The target is a coil containing protein from Mukerjeevirus. Its site is a helical surface where exposed leucine, valine and methionine side chains lie among charged residues.

Target sequence: MKLMTYLLRLVRSLKKKLMREKPMSEQEVVAEIRDILVIILLCDMEHPNDIIQLKKCLKKIRKRTREKTIRKMLSVWIRLKDPSIAIERMVHLVNT

The starting design is an 85-residue minibinder: SEEEEIEEEVEELEEELLEAARRVLAGELDLEAYKNAHFLFLLAAHRRKKRAKRLGDTELAARIRRKMRERAVQVGEVIEAVERQ

Modelled complex:
């Protein structure tokens, strides 16, 4: 299996879950953030596209969650200039 | 040397992930726990890759990146195999 094939399957599955209209529980949001972090960590963060993809993914999650605390944290992380800080901060959310 | 320590640590992380793969295929570990083990491997390997870059060892960083990508392909195959059970 090619890595790009695997990554595209993850992205499609994530997009499908995020397009559904039912609300997401906190645990569902954490699981989706974990899957996005997997995609981002597999991208080479040395390229500008990796930074752009990180921010796009965070924006999509923020749009789909109703939890105010999670939305505020995501807004802070989207504005960070150092993407490794955003990854570390999202680890705290995943590990609860 | 610090570079040798980094590479040894990444290899230990790979061994832990491979053990998690054996457990999930055997039904001893649930699939969500396995996906979390993969995430933790990627995070720890990413941190080591960044340390290698700070040391100026771009070849070590490239080897770590390659290991991360190779393990992700294996994880995808393991997940598919578990889902077929």
């Amino acid at each position: 299996m090619k890595l790009m094939t695997y990554l595209l399957r993850l992205v499609r599955s994530l997009k499908k879950k995020l397009m559904r209209e039912k609300p997401m529980s906190e645990q569902e949001v954490v699981a989706e953030i974990r899957d996005i972090l997997v995609i981002i960590l597999l991208c080479d963060m040395e390229h500008p596209n990796d930074i752009i993809q990180l921010k796009k993914c965070l924006k999509k999650i923020r749009k789909r969650t109703r939890e105010k605390t999670i939305r505020k944290m995501l807004s802070v992380w989207i504005r960070l200039k150092d993407p490794s800080i955003a990854i570390e901060r999202m680890v705290h959310l995943v590990n609860t | 040397s610090e570079e040798e320590e980094i590479e040894e640590e990444v290899e230990e992380l790979e061994e832990e992930l491979l053990e998690a793969a054996r457990r999930v295929l055997a039904g001893e570990l649930d699939l969500e726990a396995y996906k979390n083990a993969h995430f933790l491997f990627l995070l720890a390997a990413h941190r080591r890759k960044k340390r290698a870059k700070r040391l100026g060892d771009t070849e070590l960083a490239a080897r770590i990146r390659r290991k991360m990508r190779e393990r992700a392909v294996q994880v995808g195959e393991v997940i598919e195999a578990v889902e077929r059970q």

Binder helix 2 lies across target V38, L41 and L42, with salt bridges to R34 and E88 on either side, while helix 3 reaches target L3, Y6 and R9. All structures here are modelled and all binding outcomes are predicted from them, with nothing measured. Each mutant is built on the working design, meaning the best one so far.

The first swap is L42Q in helix 2, and the mutant is predicted to perform on par with the starting design. The binder's leucine nestles against target V38, L41 and L42, whereas glutamine keeps only target L42. Thinning a hydrophobic contact usually costs something, but this position appears to tolerate a neutral polar side chain. The leucine stays.

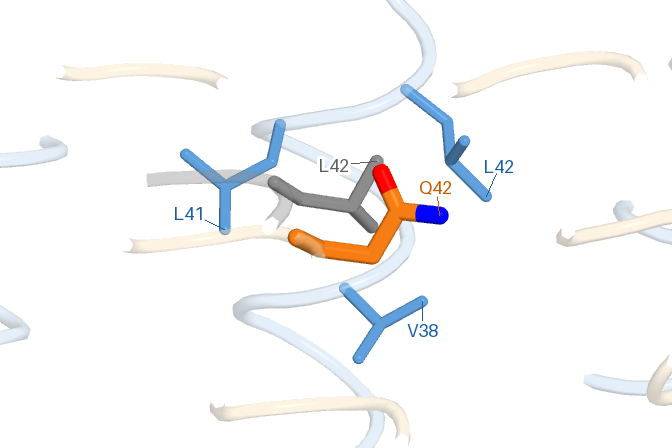
Binder swap L42Q beside target V38, L41 and L42, with the old side chain gray, the new one orange and target residues blue. The close-ups each come from a single predicted structure, whose polar contacts are dashed; only those that persist from model to model count as bonds in the text.

With R65H in helix 3, predicted engagement with the target remains about steady. Arginine and histidine both just graze target D44. A hydrogen bond appears between binder E77 and the backbone of target M1, without evident benefit, and the swap is not kept.

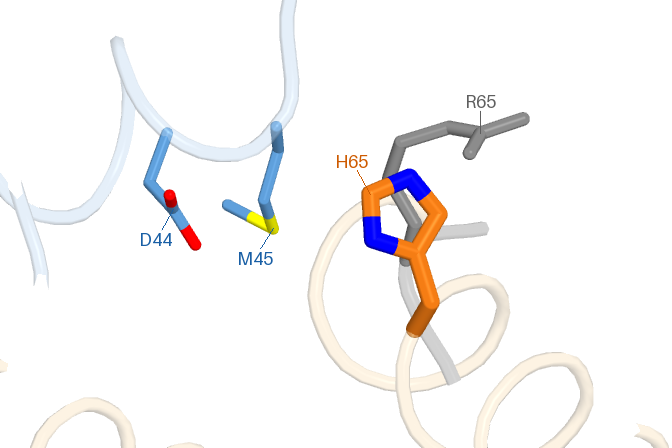
Binder swap R65H near target D44 and M45.

R65K puts lysine at the same position, and the modelled interaction gains strength over the working design. The contacts don't explain why: lysine has no lasting contact with the target, and binder K35 now sits near target K17, which should be repulsive. R65K is carried forward.

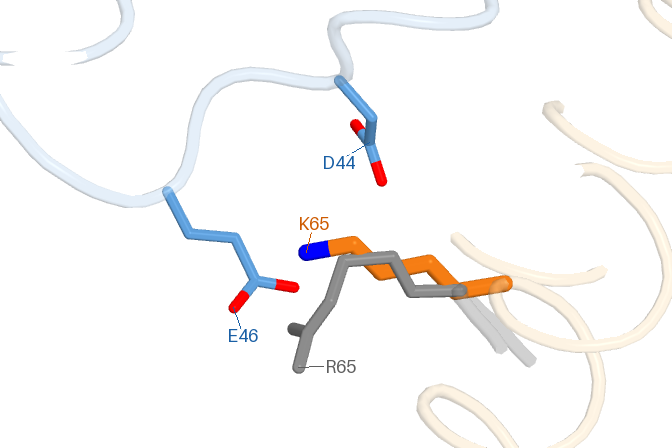
Binder swap R65K near target D44 and E46.

Applied together, H38L, H46W and R69I are predicted to disfavor binding. In helix 2, tryptophan 46 keeps the histidine's contacts with target L41 and I87 and adds S84 and E88, while position 38 only brushes target Y6 and V38 with either side chain. In helix 3, position 69 still meets target L3. The added contacts give no hint of which swap is costly, and the set is dropped.

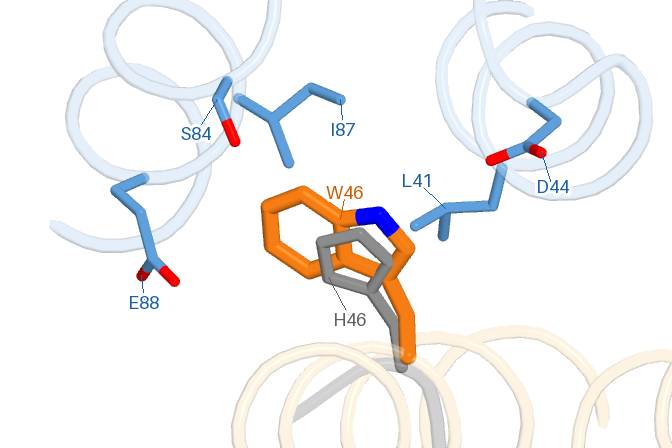
Binder swap H46W among target L41, D44, S84, I87 and E88.

The mutant combining H46W, M68T and R69I is predicted to perform better than the working design. Binder W46 now spans target L41, M45, S84, I87 and E88 and hydrogen bonds to D44. That suits an indole, which offers a broad nonpolar face and an NH donor. In helix 3, T68 meets target M45, where the methionine had no regular partner, and I69 touches target L3 and E46.

Only positions 38 and 68 separate this from the previous mutant, so keeping H38, gaining T68 or both makes the difference between the two. All three swaps join the working design.

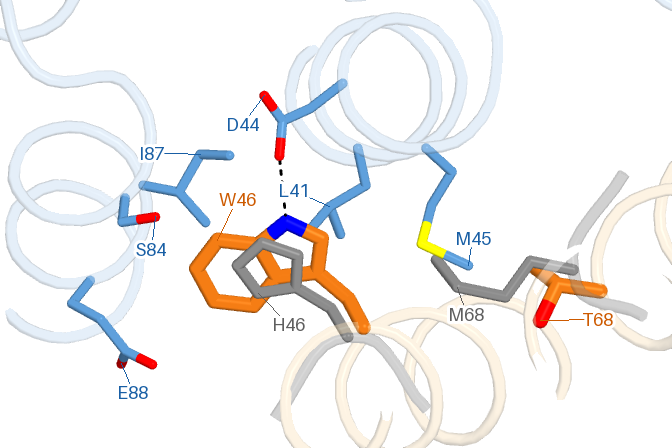
Binder swaps H46W and M68T with target L41, D44, M45, S84, I87 and E88.

With W46H, R47I and A72G, computed engagement fades sharply. Histidine 46 reaches only target L41, isoleucine 47 cannot replace the arginine's salt bridge to target E88, and glycine 72 gives up the alanine's contact with target L42. Glycine may also loosen helix 3. Any of these could contribute, and none is kept.

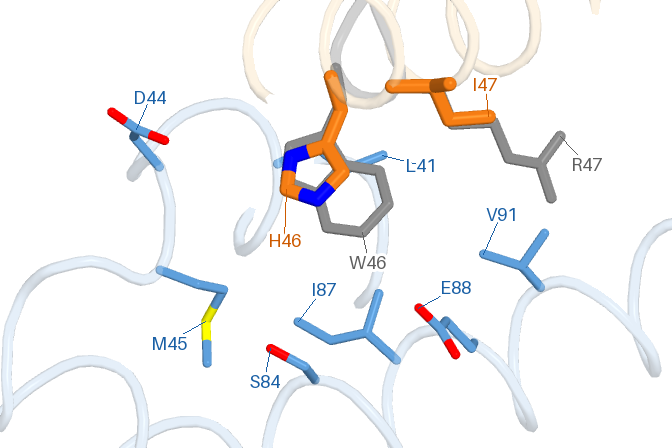
Binder swaps W46H and R47I with target L41, D44, M45, I87 and E88.

The K35R, K49A and K65R mutant is expected to keep roughly the strength of the working design. Position 35 remains a positive charge near target R34. Alanine 49 loses the lysine's contact with target M45, including a hydrogen bond to its backbone, and arginine 65 loses a salt bridge that the lysine now makes with target E46. These contacts look dispensable, unless the swaps offset one another, and lysine's earlier edge at 65 may depend on context. The working design stands.

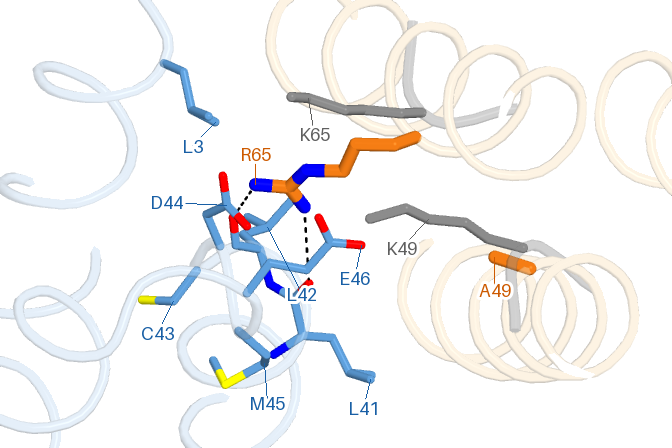
Binder swaps K65R and K49A near target D44, M45 and E46.

On its own, H38L is predicted to disfavor binding. Histidine skims target V38, and leucine skims V38 and Y6, so little changes locally. Elsewhere, binder L43 leaves target L41 and binder K65 loses its salt bridge to target E46, suggesting an indirect effect on how the helices sit. The swap is discarded, and it may also be what hurt the earlier H38L, H46W and R69I mutant.

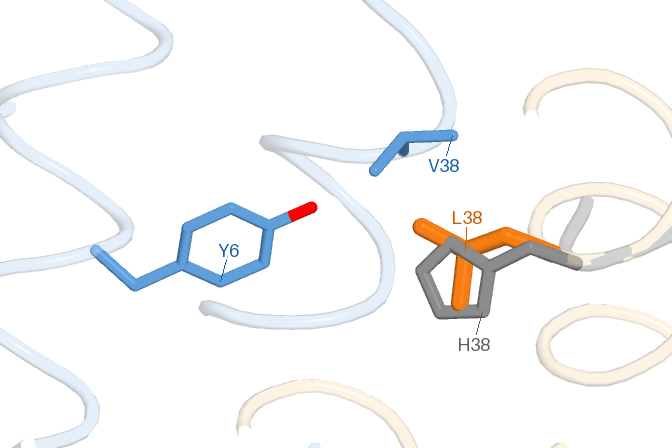
Binder swap H38L beside target Y6 and V38.

The F39M mutant, altered in helix 2, performs far worse than the working design in the prediction. The phenyl ring covers target R34, L37, V38 and L41. Methionine keeps the first two and reaches V91, but lets go of V38 and L41. The binder shifts, and its W46 loses both target M45 and the hydrogen bond to D44. A flexible chain seemingly cannot seat the helix as the flat ring does, even though both are hydrophobic. F39 stays.

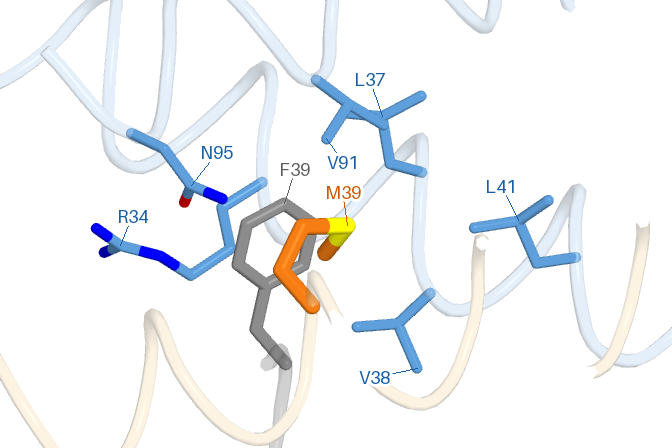
Binder swap F39M with target R34, L37, V38, L41, V91 and N95.

With W46H, K49A and Q74E, engagement is expected to fall steeply. Binder position 46 again shrinks to a contact with target L41, alanine 49 releases target M45, and position 74 is off the interface either way. Since K49A was tolerated in another combination, losing the tryptophan is the likeliest cause. The mutant is set aside.

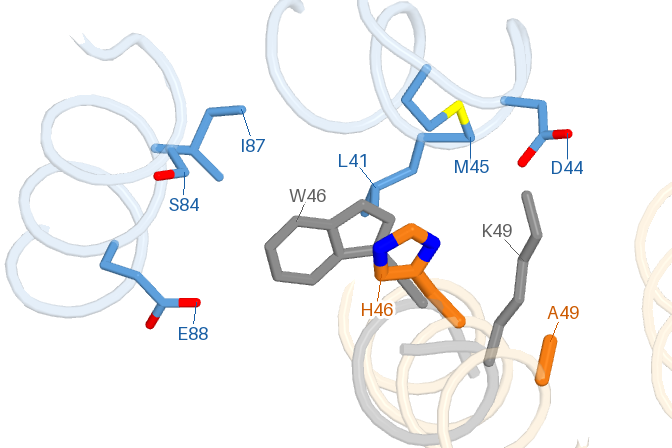
Binder swaps W46H and K49A with target L41, D44, M45, S84, I87 and E88.

Combining E3P, L25R and I64L strengthens the predicted interaction over the working design. Binder positions 3 and 25 are in helix 1 and make no sustained target contact, while position 64 in helix 3 only grazes target M45 before and after. Binder A72 picks up target Y6 and binder V73 loses target M1, which hardly explains the gain. An effect on the binder's own fold is possible, since proline often fits at the start of a helix. All three are carried forward.

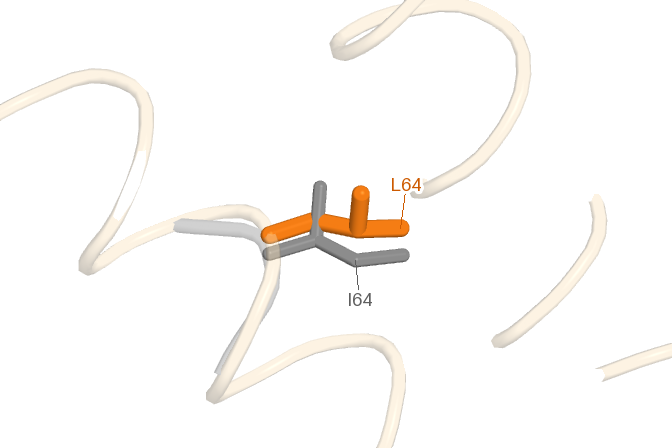
Binder swap I64L, with no target residue close enough to be drawn.

Applied to this working design, K35Y, A72Y and V73D strongly disfavor modelled binding. Tyrosine 35 removes a positive charge near target K17 and R34 but makes little contact. Tyrosine 72 puts a large ring where alanine fits against target Y6 and L42, and aspartate 73 trades the valine's packing with target K2 and L3 for a hydrogen bond to Y6. The binder moves, taking its F39 off target V38 and L41. Crowding at 72 or charge at 73 could be responsible, and the set is rejected.

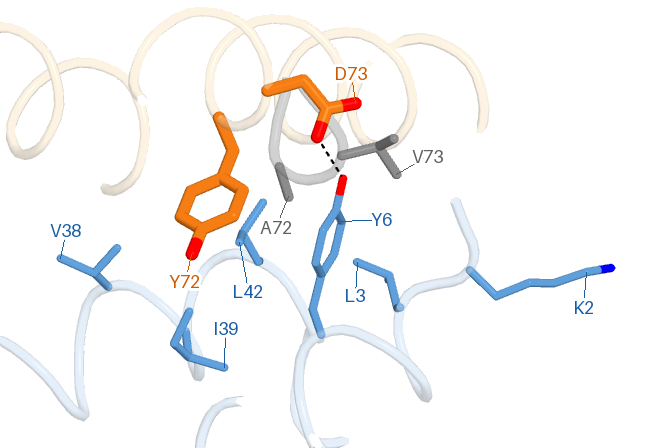
Binder swaps A72Y and V73D with target K2, L3, Y6, V38 and L42.

The V24A mutant is predicted to perform worse than the working design. Neither side chain at this helix 1 position engages the target, and the small contact gains elsewhere don't account for a decline. Valine may help support the binder's own helical bundle, and it is retained.

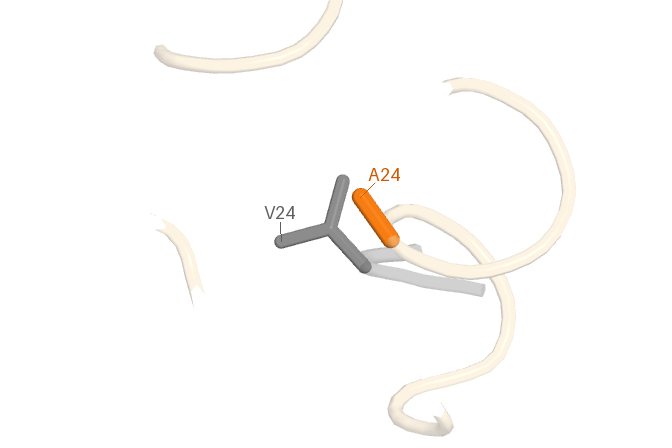
Binder swap V24A, with no target residue near enough to show.

With E32I, N36F and L64E, predicted engagement drops drastically. In the working design, binder E32 holds target R34 through a salt bridge and a backbone hydrogen bond, while N36 and L64 lightly touch target R34 and M45 respectively. The mutant cannot be placed reliably on the target, so its contacts are unknown. Removing the arginine's acidic partner is one plausible cause among several. Nothing is carried forward.

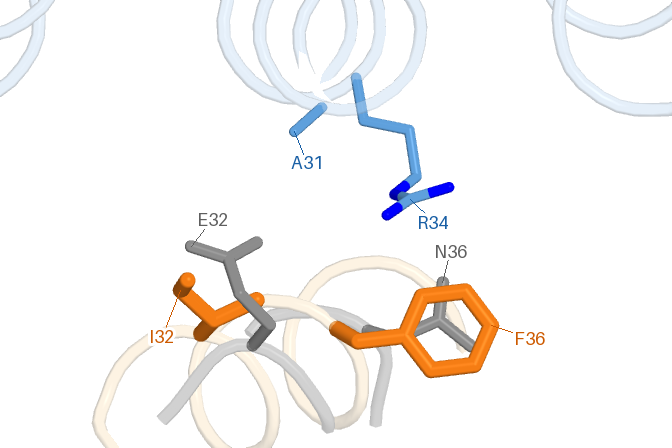
Binder swaps E32I and N36F with target A31 and R34.

The interaction made by the D30S, W46L and L64I mutant loses a great deal of computed strength. Leucine 46 keeps target L41 and M45, but it misses S84, I87 and E88 and has no side-chain donor for D44. Binder position 30 is in a loop off the interface and 64 is marginal, so the contacts point to 46, where hydrophobicity alone seems insufficient. The working design is unchanged.

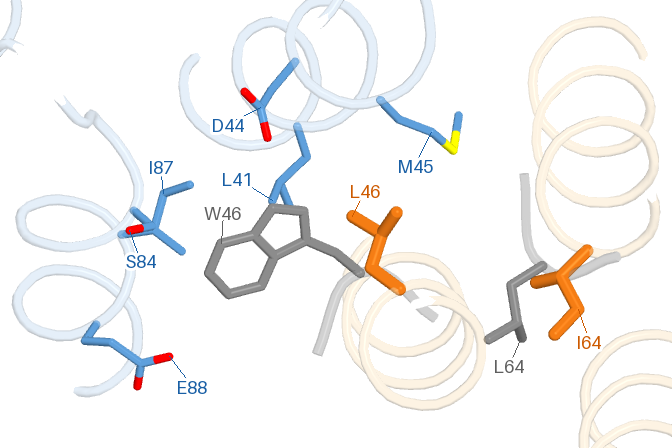
Binder swaps W46L and L64I with target L41, D44, M45, S84, I87 and E88.

Together, W46E, K49A and T68M are predicted to disfavor binding heavily. Glutamate 46 still touches target L41 but sets a negative charge beside D44, probably turning a hydrogen bond into repulsion. Alanine 49 loses target M45, while methionine 68 keeps it. The salt bridge from binder R47 to target E88 also disappears. These swaps are left behind.

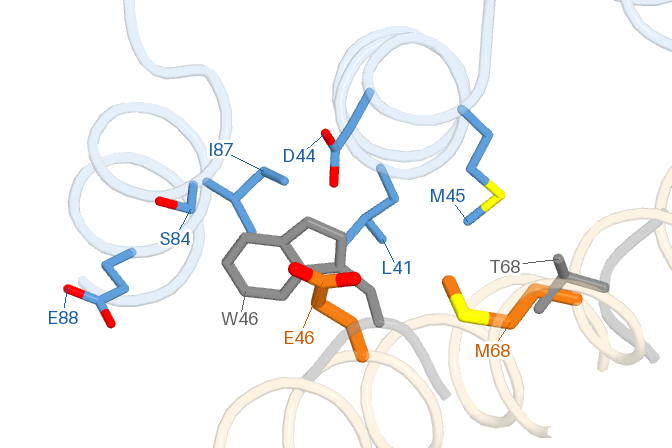
Binder swaps W46E and T68M with target L41, D44, M45, S84, I87 and E88.

The L43M, W46G and I69E mutant is expected to perform far worse than the working design. Methionine 43 preserves the leucine's contacts with target L41 and V91, but glycine 46 leaves the tryptophan's whole patch without its partner. Glutamate 69 lies against target L3 rather than E46, perhaps avoiding the like charge. The missing indole is the most obvious loss, though it isn't tested alone. None of the three is kept.

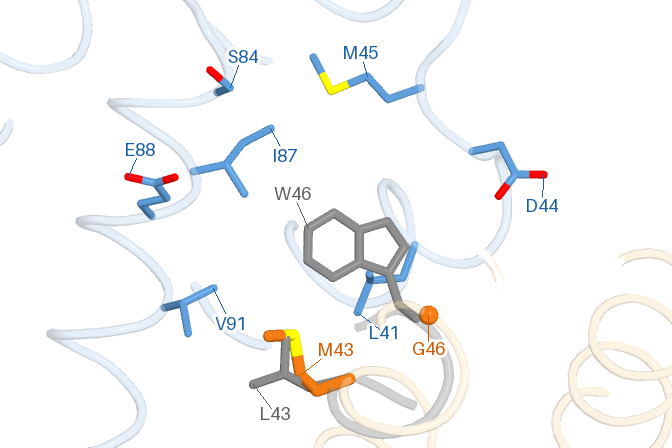
Binder swaps W46G and L43M with target L41, D44, M45, I87, E88 and V91.

With L42E, T68S and E80P, modelled engagement weakens greatly. Serine 68 still meets target M45. Glutamate 42 keeps only target L42, just as the tolerated glutamine did, so any harm there probably comes from placing a charge on a nonpolar patch. Proline 80 removes the salt bridge to target R9 and may distort helix 3. These effects can't be separated, and the mutant is dropped.

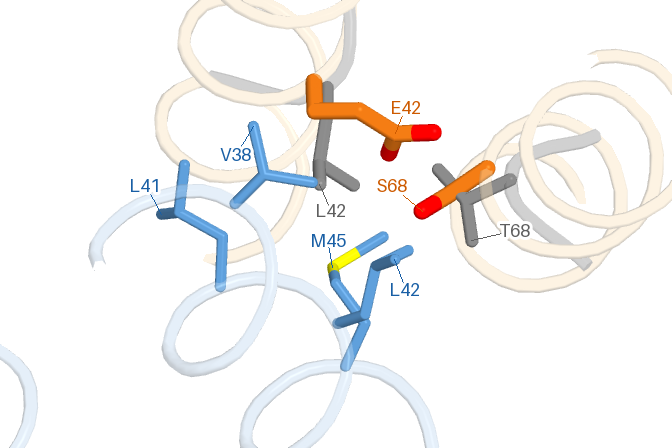
Binder swaps L42E and T68S with target V38, L41, L42 and M45.

The best design overall carries E3P, L25R, H46W, I64L, R65K, M68T and R69I. It is predicted to bind far better than the start, and its interface is modelled with confidence.

Final sequence: SEPEEIEEEVEELEEELLEAARRVRAGELDLEAYKNAHFLFLLAAWRRKKRAKRLGDTELAARLKRKTIERAVQVGEVIEAVERQ

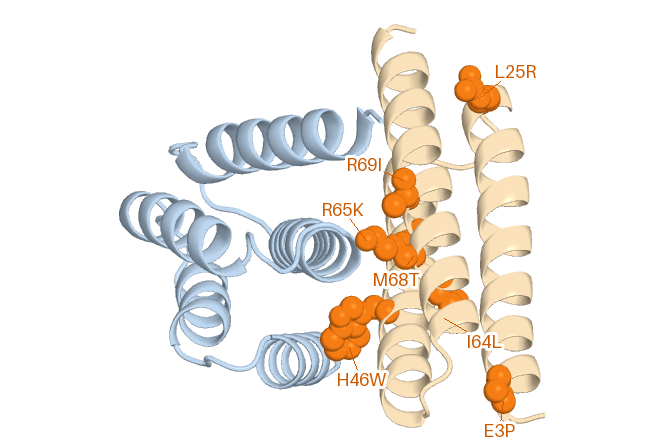
The final complex, with the target pale blue, the binder pale orange and side chains that differ from the start shown as orange spheres.

For this target, the predictions favor two aromatic anchors on binder helix 2. Phenylalanine at 39 covers target L37, V38 and L41, and its value is shown by a single swap. Tryptophan at 46 stretches from target L41 and M45 to I87 and E88 while hydrogen bonding to D44. Every mutant that replaces it fares far worse, although each carries other swaps too.

Around those anchors, the favored binder has leucines at 42 and 43, threonine at 68, isoleucine at 69 and compact nonpolar residues at 72 and 73, with glutamine tolerated at 42. At the rim, binder E32, R47 and E80 pair with target R34, E88 and R9, though the support for these bridges comes only from combined swaps. Binder H38 and V24 are worth keeping despite little or no target contact, and lysine at 65 helps in at least one background.

The predictions argue against smaller side chains at binder 39 or 46. More tentatively, they argue against acids at 42, 46 or 73, bulk at 72, glycine or proline within the contacting helices, and breaking the salt bridges to target R34, E88 and R9.